Engineer: How does a binder cover exposed hydrophobic side chains while satisfying the polar groups around them? That is the problem this site on the Spirochaetota ribonuclease VapC poses.

The target: MTVNLPDVNVLIALSWCNHIHHTRARRWFADHKNESFATCPITESGFVRLSMNPNVVGEAVTFENALSALKIYMGLPNHRFWPADGDYISVVKDLPVVGYRQTTGAYLLGLAIKNRGRLVTFDRKIEELTHGRKDLKQHIFLIGAEQV

The starting minibinder: MNLELLKALVRFLKSEGKKLEEAKKAFLEAAKKSGNESLFDFLEKNKIYGSDLTKQGIIQKAYLLMFFRVGDDSITYEEVEKIVDEIQ

Modelled complex:
């Protein structure tokens, strides 16, 4: 049915069990386990980059070790690959970007729209990109804050 | 539920040098017994094991493989960390 594109921070939180948002990411995945999920070159390379950053994961991680986690995801039956083959200007041209923090999210949202899927993010700034437009909001899933 | 598979997987991921072939054989047997032989084939094909793994890398790989590939919905980070800490 729906194919979900988790952004880099959602993938990191899901993949590194000591991440402060791991429980939120795991719950999102469990609630949507019957849906497919996508990666694209931007989220794949961002995942490898952040996995190798000791300030993010708390230790030095080799390139090969980061790739092995990506290989696990890419080997799952519900994984889809989305090529990022549209140029930046073409993909974002109708999106109402205002702030510099929205620029990568805008491309990922455009990719999700093209693929009739949904960008999954923790970042409210990406949801704010929609400016309340229902045609854009349908392509975003904001993972909510944890409640106790 | 798949505790024996998890233990064998952790022993395999932590193995180095002279112990690797013994741990690999034990993991293959646990994978066969639990209907997860394709996990062994996946790990061999992709070389997801070996001396580069840190403690957090072992926890991550064991967790990802058990939760996502085996589909063991009961596995938690805390259980995996406990097993990694117990196994020498």
């Amino acid at each position: 049915m729906t194919v979900n594109l988790p952004d880099v921070n959602v993938l990191i939180a899901l993949s590194w069990c000591n991440h402060i948002h791991h429980t939120r990411a795991r719950r999102w995945f469990a609630d949507h386990k019957n849906e497919s999920f996508a990666t694209c070159p931007i989220t794949e390379s961002g995942f490898v980059r952040l996995s190798m950053n000791p300030n993010v994961v708390g230790e030095a991680v080799t390139f090969e070790n980061a790739l092995s986690a990506l290989k696990i995801y890419m080997g799952l039956p519900n994984h889809r690959f989305w090529p990022a083959d549209g140029d930046y200007i073409s993909v974002v041209k109708d999106l109402p970007v205002v702030g510099y923090r929205q620029t990568t999210g805008a491309y990922l949202l455009g990719l999700a729209i093209k693929n009739r899927g949904r960008l999954v993010t923790f970042d409210r700034k990406i949801e704010e990109l929609t400016h309340g437009r229902k045609d854009l909001k349908q392509h975003i899933f904001l993972i909510g804050a944890e409640q106790v | 539920m798949n505790l024996e598979l998890l233990k064998a997987l952790v022993r395999f991921l932590k193995s180095e040098g002279k112990k690797l072939e013994e741990a690999k054989k034990a993991f293959l047997e646990a994978a066969k017994k639990s209907g997860n032989e394709s996990l062994f084939d996946f790990l061999e094909k992709n070389k997801i094991y070996g001396s580069d793994l840190t403690k957090q890398g072992i926890i991550q790989k064991a967790y990802l493989l058990m939760f996502f590939r085996v589909g063991d919905d009961s596995i938690t980070y805390e259980e995996v960390e406990k097993i990694v800490d117990e196994i020498q």

Analyst: Every structure and binding effect here is computed, not measured.

Engineer: Could changing the binder's Phe42 to Ser, Leu64 to Thr and Tyr77 to Gln weaken the interaction?

Analyst: Yes, it likely weakens it greatly. No reliable pose emerges. Phe42 and Leu64 normally cover target Ile72, and Tyr77 meets target Cys17, so lost hydrophobic packing is a plausible cause.

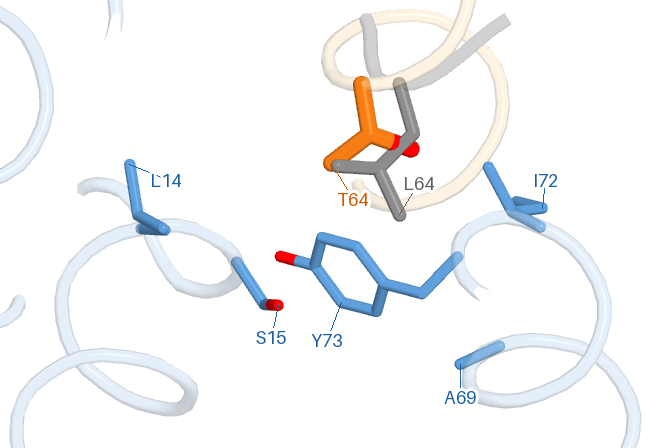
Leu64 to Thr near target Ala69 and Ile72, with the old side chain gray, the new orange and target residues blue. The close-ups each come from a single predicted structure, whose polar contacts are dashed; the description keeps to bonds found in a majority of the models.

Engineer: Claim: Phe42 to Tyr with Phe68 to Trp binds better. Agree?

Analyst: Disagree; it is predicted to bind worse. Tyr42 gains a backbone hydrogen bond but leaves target Ile72. Trp68 trades target Leu14 and Tyr73 for Lys33 and Asn78, perhaps too bulky for the original seat.

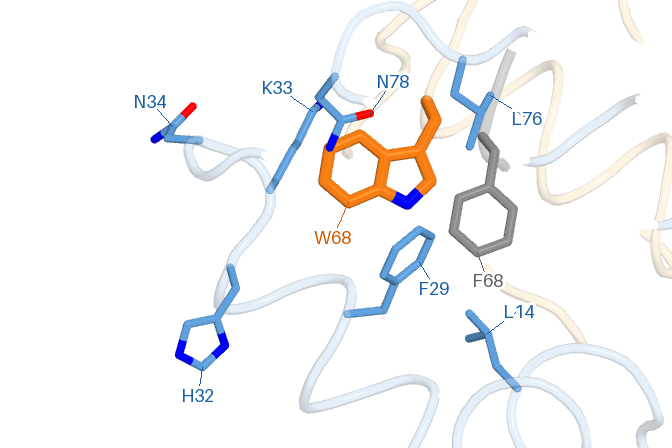
Phe68 to Trp among target Leu14, Phe29, Lys33 and Leu76.

Engineer: Do Lys61 to Arg, Tyr63 to Leu and Tyr77 to Arg compromise recognition?

Analyst: No, predicted recognition is about unchanged, and the start remains the current lead. Hydrogen bonds to target His22, Arg26 and Ser68 go, while Arg77 bonds to the target's Cys17 backbone, possibly compensating.

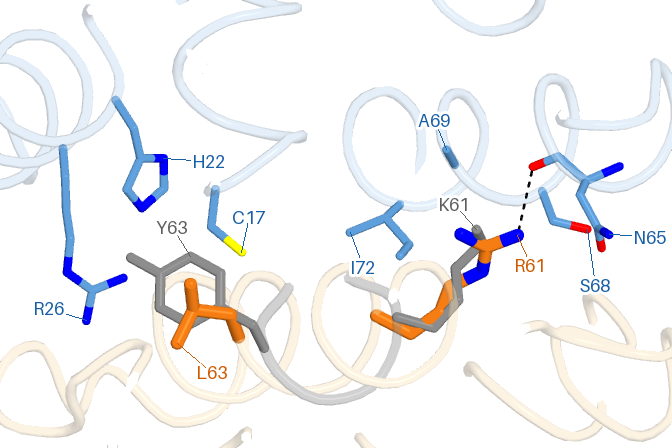
Lys61 to Arg and Tyr63 to Leu, with target His22, Arg26 and Asn65.

Engineer: Is the effect of Lys61 to Ala, Phe68 to Asn and Arg69 to Tyr positive, negative or null?

Analyst: Negative for predicted affinity. Ala61 cannot keep lysine's hydrogen bonds, Asn68 loses target Leu14 and Tyr73, and Tyr69 drops the bond to target Gly75. Any of these could matter.

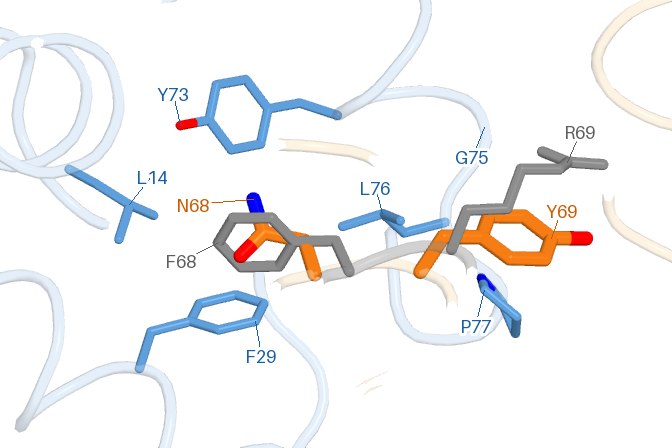
Phe68 to Asn and Arg69 to Tyr near target Phe29, Gly75 and Leu76.

Engineer: Following Ile48 to Thr and Phe67 to Trp, how does the mutant compare?

Analyst: It should bind worse. Both new residues add contacts, but binder Lys61 loses its hydrogen bonds to target Asn65, which may outweigh them.

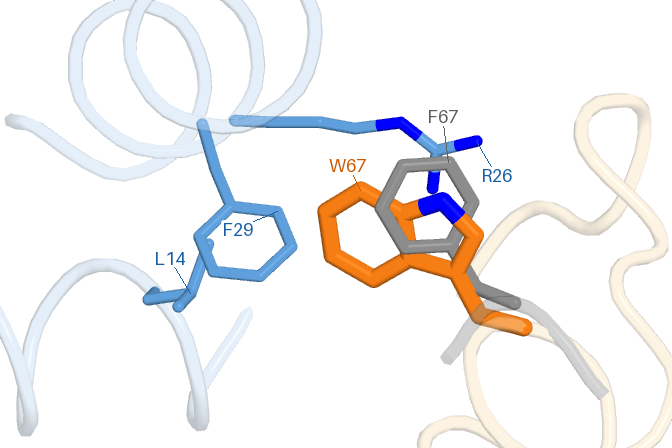
Phe67 to Trp beside target Leu14, Arg26 and Phe29.

Engineer: Could Tyr63 to Phe and Leu64 to Arg weaken the interaction?

Analyst: Yes, severely in the prediction, leaving no trustworthy pose. Phenylalanine lacks the hydroxyl for bonding to target His22 and Arg26, and arginine would bring charge against nonpolar target Ala69 and Ile72.

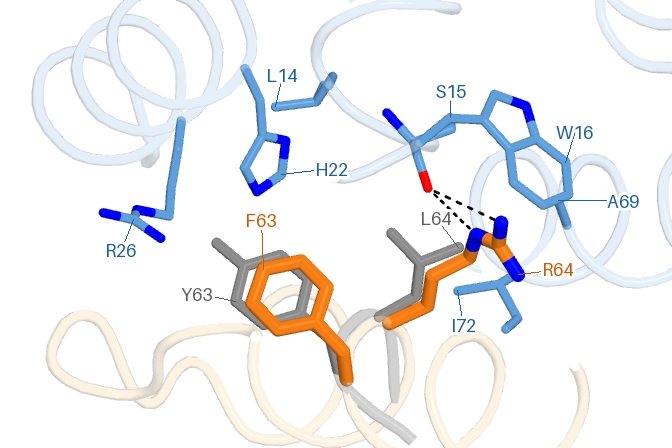
Leu64 to Arg and Tyr63 to Phe, with target His22, Arg26, Ala69 and Ile72.

Engineer: Claim: Ile48 to Thr with Leu53 to Ile beats the current lead. Agree?

Analyst: Disagree; modelled binding is far worse and the pose uncertain. These loop residues have only modest contact with target Ser68 and Asn65, which doesn't explain so large a loss.

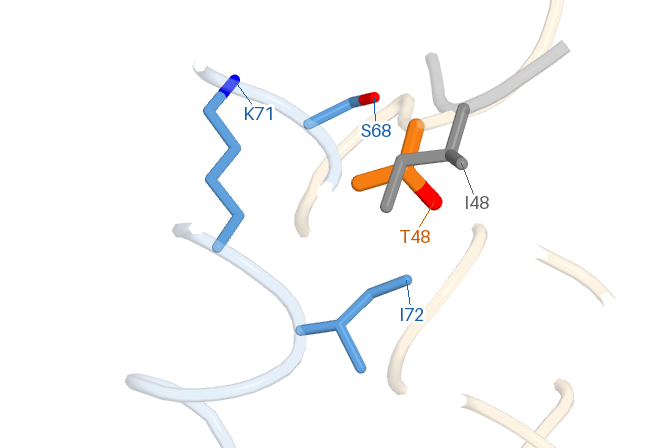
Ile48 to Thr near target Ser68, Lys71 and Ile72.

Engineer: Do Leu65 to Gln and Ile75 to Trp compromise recognition?

Analyst: Yes, predicted recognition suffers. Both keep their partners, but polar Gln65 may suit target Ile72 less well, and binder Tyr63 loses its bond to target His22.

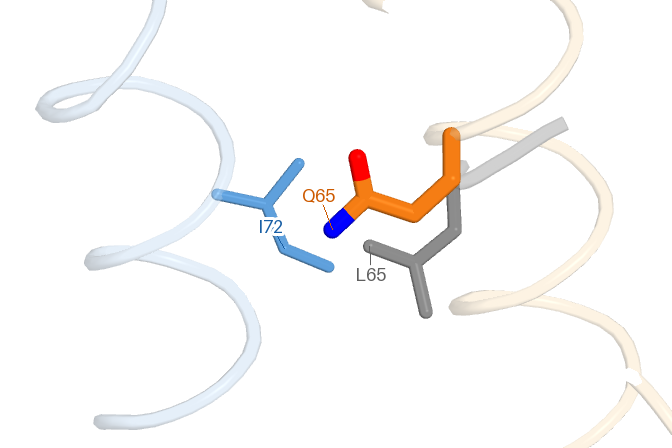
Leu65 to Gln beside target Ile72.

Engineer: Is the effect of Lys61 to Asn and Phe68 to Tyr positive, negative or null?

Analyst: Positive for computed affinity, so this mutant becomes the current lead. Tyr68, on helix 4, keeps the ring's contacts with target Leu14, Phe29, Tyr73 and Leu76 and adds a hydrogen bond to the Leu14 backbone. Asn61 retains target Ser68 and Ile72 but releases Asn65. Adding a bond without sacrificing packing may help, though neither change is tested alone.

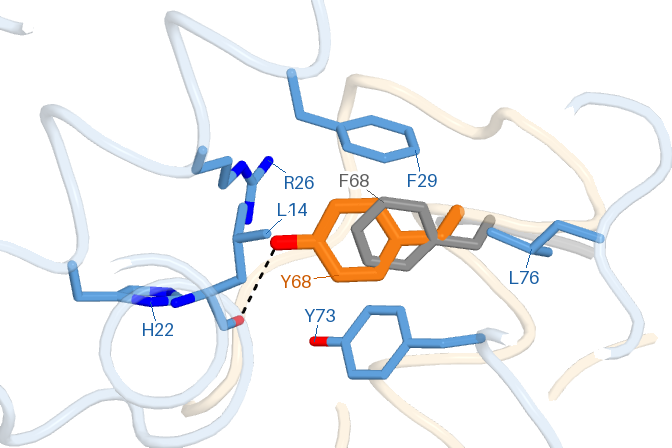
Phe68 to Tyr among target Leu14, Phe29, Tyr73 and Leu76.

Engineer: Following Ile48 to Phe, Thr54 to Arg and Leu65 to Lys, how does binding compare with that lead?

Analyst: It is expected to be far worse, with no dependable pose. Lysine would put charge beside target Ile72, and Thr54's bond to target Asn65 may be lost.

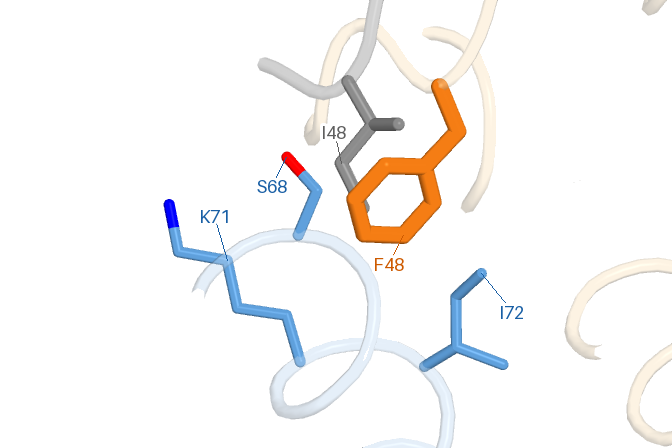
Ile48 to Phe near target Ser68, Lys71 and Ile72.

Engineer: Could Tyr68 to Asp and Asp73 to Glu weaken the interaction?

Analyst: Yes, it likely weakens sharply. Asp68 forms a salt bridge with target Arg26 but surrenders most of the ring's packing. Glu73 loses the salt bridge to target Lys33 and the backbone bond to Arg26. One new charge pair apparently cannot repay that.

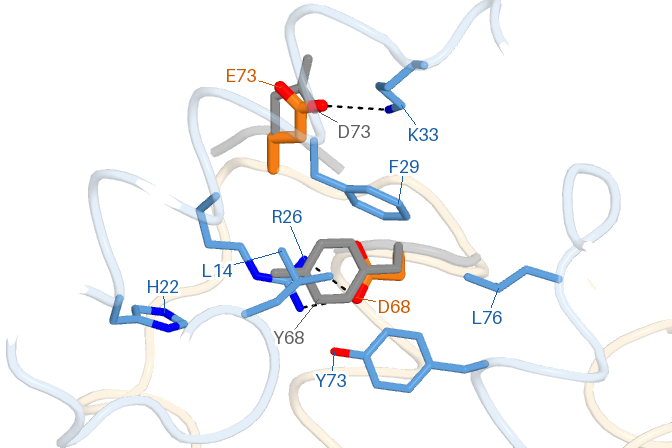
Tyr68 to Asp and Asp73 to Glu, with target Arg26, Phe29 and Lys33.

Engineer: Claim: Leu53 to Ile, Ile75 to Lys and Tyr77 to Lys improve binding. Agree?

Analyst: Disagree; predicted binding is much worse. Lys77 pairs with target Glu59, but binder positions 73 and 75 both lose backbone bonds to target Arg26, perhaps unmooring that loop.

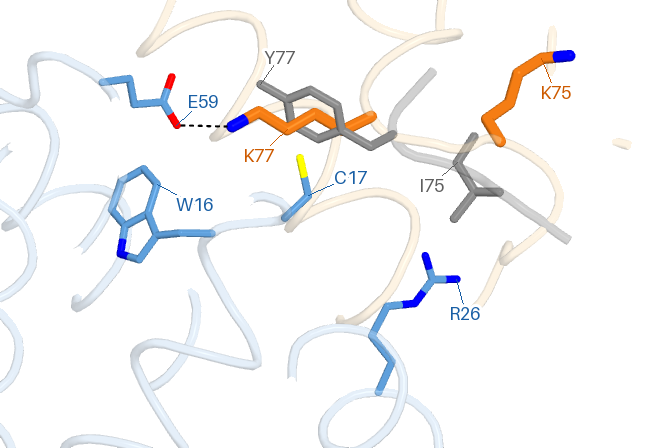
Tyr77 to Lys and Ile75 to Lys, with target Cys17, Arg26 and Glu59.

Engineer: Do Gln60 to Lys and Leu64 to Ile compromise recognition?

Analyst: Yes, modelled recognition declines. Ile64 keeps leucine's partners, while Lys60 loses the bond to the target's Ser15 backbone. That loss, or isoleucine's poorer fit in a helix, may be responsible.

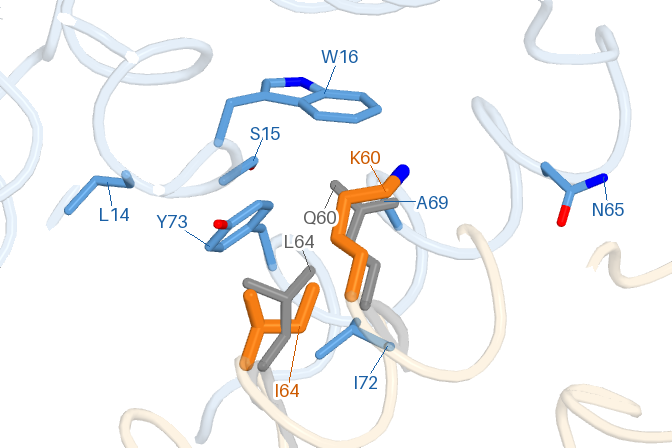
Leu64 to Ile and Gln60 to Lys near target Ser15, Trp16 and Ile72.

Engineer: Is the effect of Tyr63 to Trp, Tyr68 to Val and Thr76 to Gln positive, negative or null?

Analyst: Roughly null in the prediction, so the current lead stays. Val68 loses target Leu14 and Tyr73, but binder Trp63 and Phe67 pick up Leu14, possibly compensating. Position 76 still only grazes target Arg26.

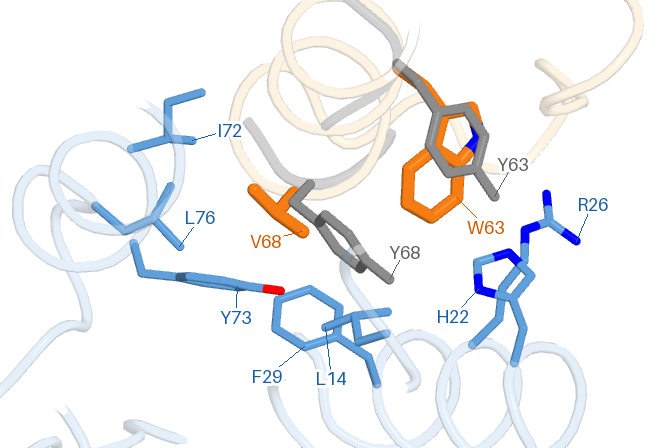
Tyr68 to Val and Tyr63 to Trp among target Leu14, His22 and Phe29.

Engineer: Following Leu53 to Phe, Gln60 to Trp and Phe67 to Asn, how does the mutant compare?

Analyst: It is predicted to bind better and becomes the current lead. Phe53 now rests against target Ser68 and Ile72. Trp60 gives up the bond to target Ser15 but spans Leu14, Ser15, Arg26 and Phe29 and hydrogen-bonds to Tyr73. Asn67 exchanges packing against target Arg26 for bonds to Lys33. Broader aromatic coverage may help, but the pose shifts too, so no single change earns the credit.

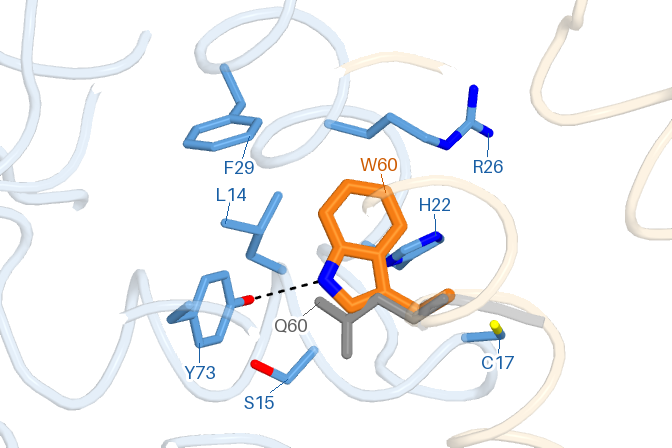
Gln60 to Trp near target Leu14, Phe29 and Tyr73, with the old binder laid onto the new pose.

Engineer: Could Gln56 to Asp, Arg69 to Gln and Tyr77 to Glu weaken the interaction?

Analyst: Yes, the expected loss is large. Asp56 forfeits glutamine's bonds to the target backbone at Cys17, Asn18 and Val57, and is probably repelled by target Glu59. Gln69 keeps the bond to target Gly75. Glu77 gains a salt bridge with target Arg26 but loses packing against Cys17 and His22.

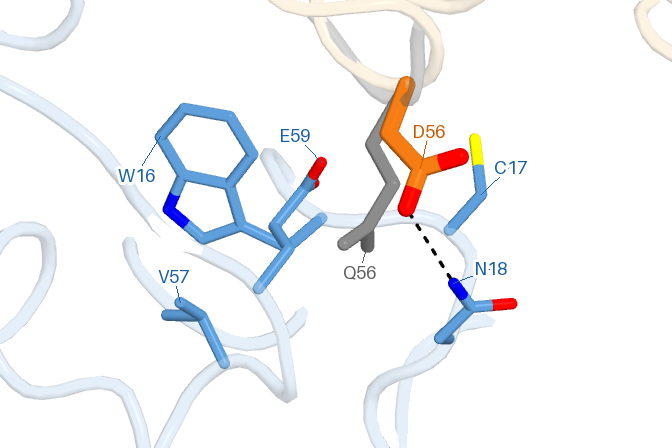
Gln56 to Asp among target Cys17, Asn18, Val57 and Glu59.

Engineer: Which design is best overall?

Analyst: The one carrying Leu53 to Phe, Gln60 to Trp, Lys61 to Asn, Phe67 to Asn and Phe68 to Tyr. It is predicted to bind far better than the start, with a confidently modelled interface.

Its sequence: MNLELLKALVRFLKSEGKKLEEAKKAFLEAAKKSGNESLFDFLEKNKIYGSDFTKQGIIWNAYLLMNYRVGDDSITYEEVEKIVDEIQ

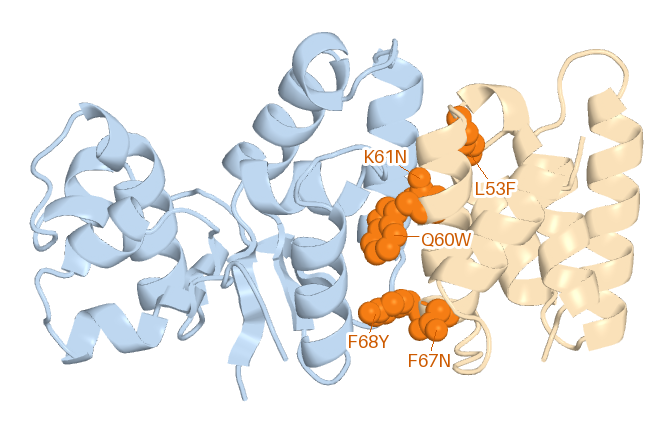
The final complex, with the target pale blue, the binder pale orange and side chains that differ from the start as orange spheres.

Engineer: What does this target want from a binder?

Analyst: The predictions favor a hydrophobic center built on binder helix 4. Trp60, Leu64 and Tyr68 together cover target Leu14, Phe29, Tyr73 and Leu76, with both aromatics also hydrogen-bonding, while binder Phe42, Phe53 and Leu65 surround target Ile72. At the edges they favor polar partners: binder Gln56 for the target loops around Asn18 and Glu59, Asn67 and Asp73 for target Lys33, and Tyr77 and Glu78 for target His22 and Arg26.

They disfavor polar or charged side chains at binder positions 64 and 65, an acid beside target Glu59, and removing the ring at 68 without replacing its packing. Because every mutant combines changes, each of these preferences remains an inference.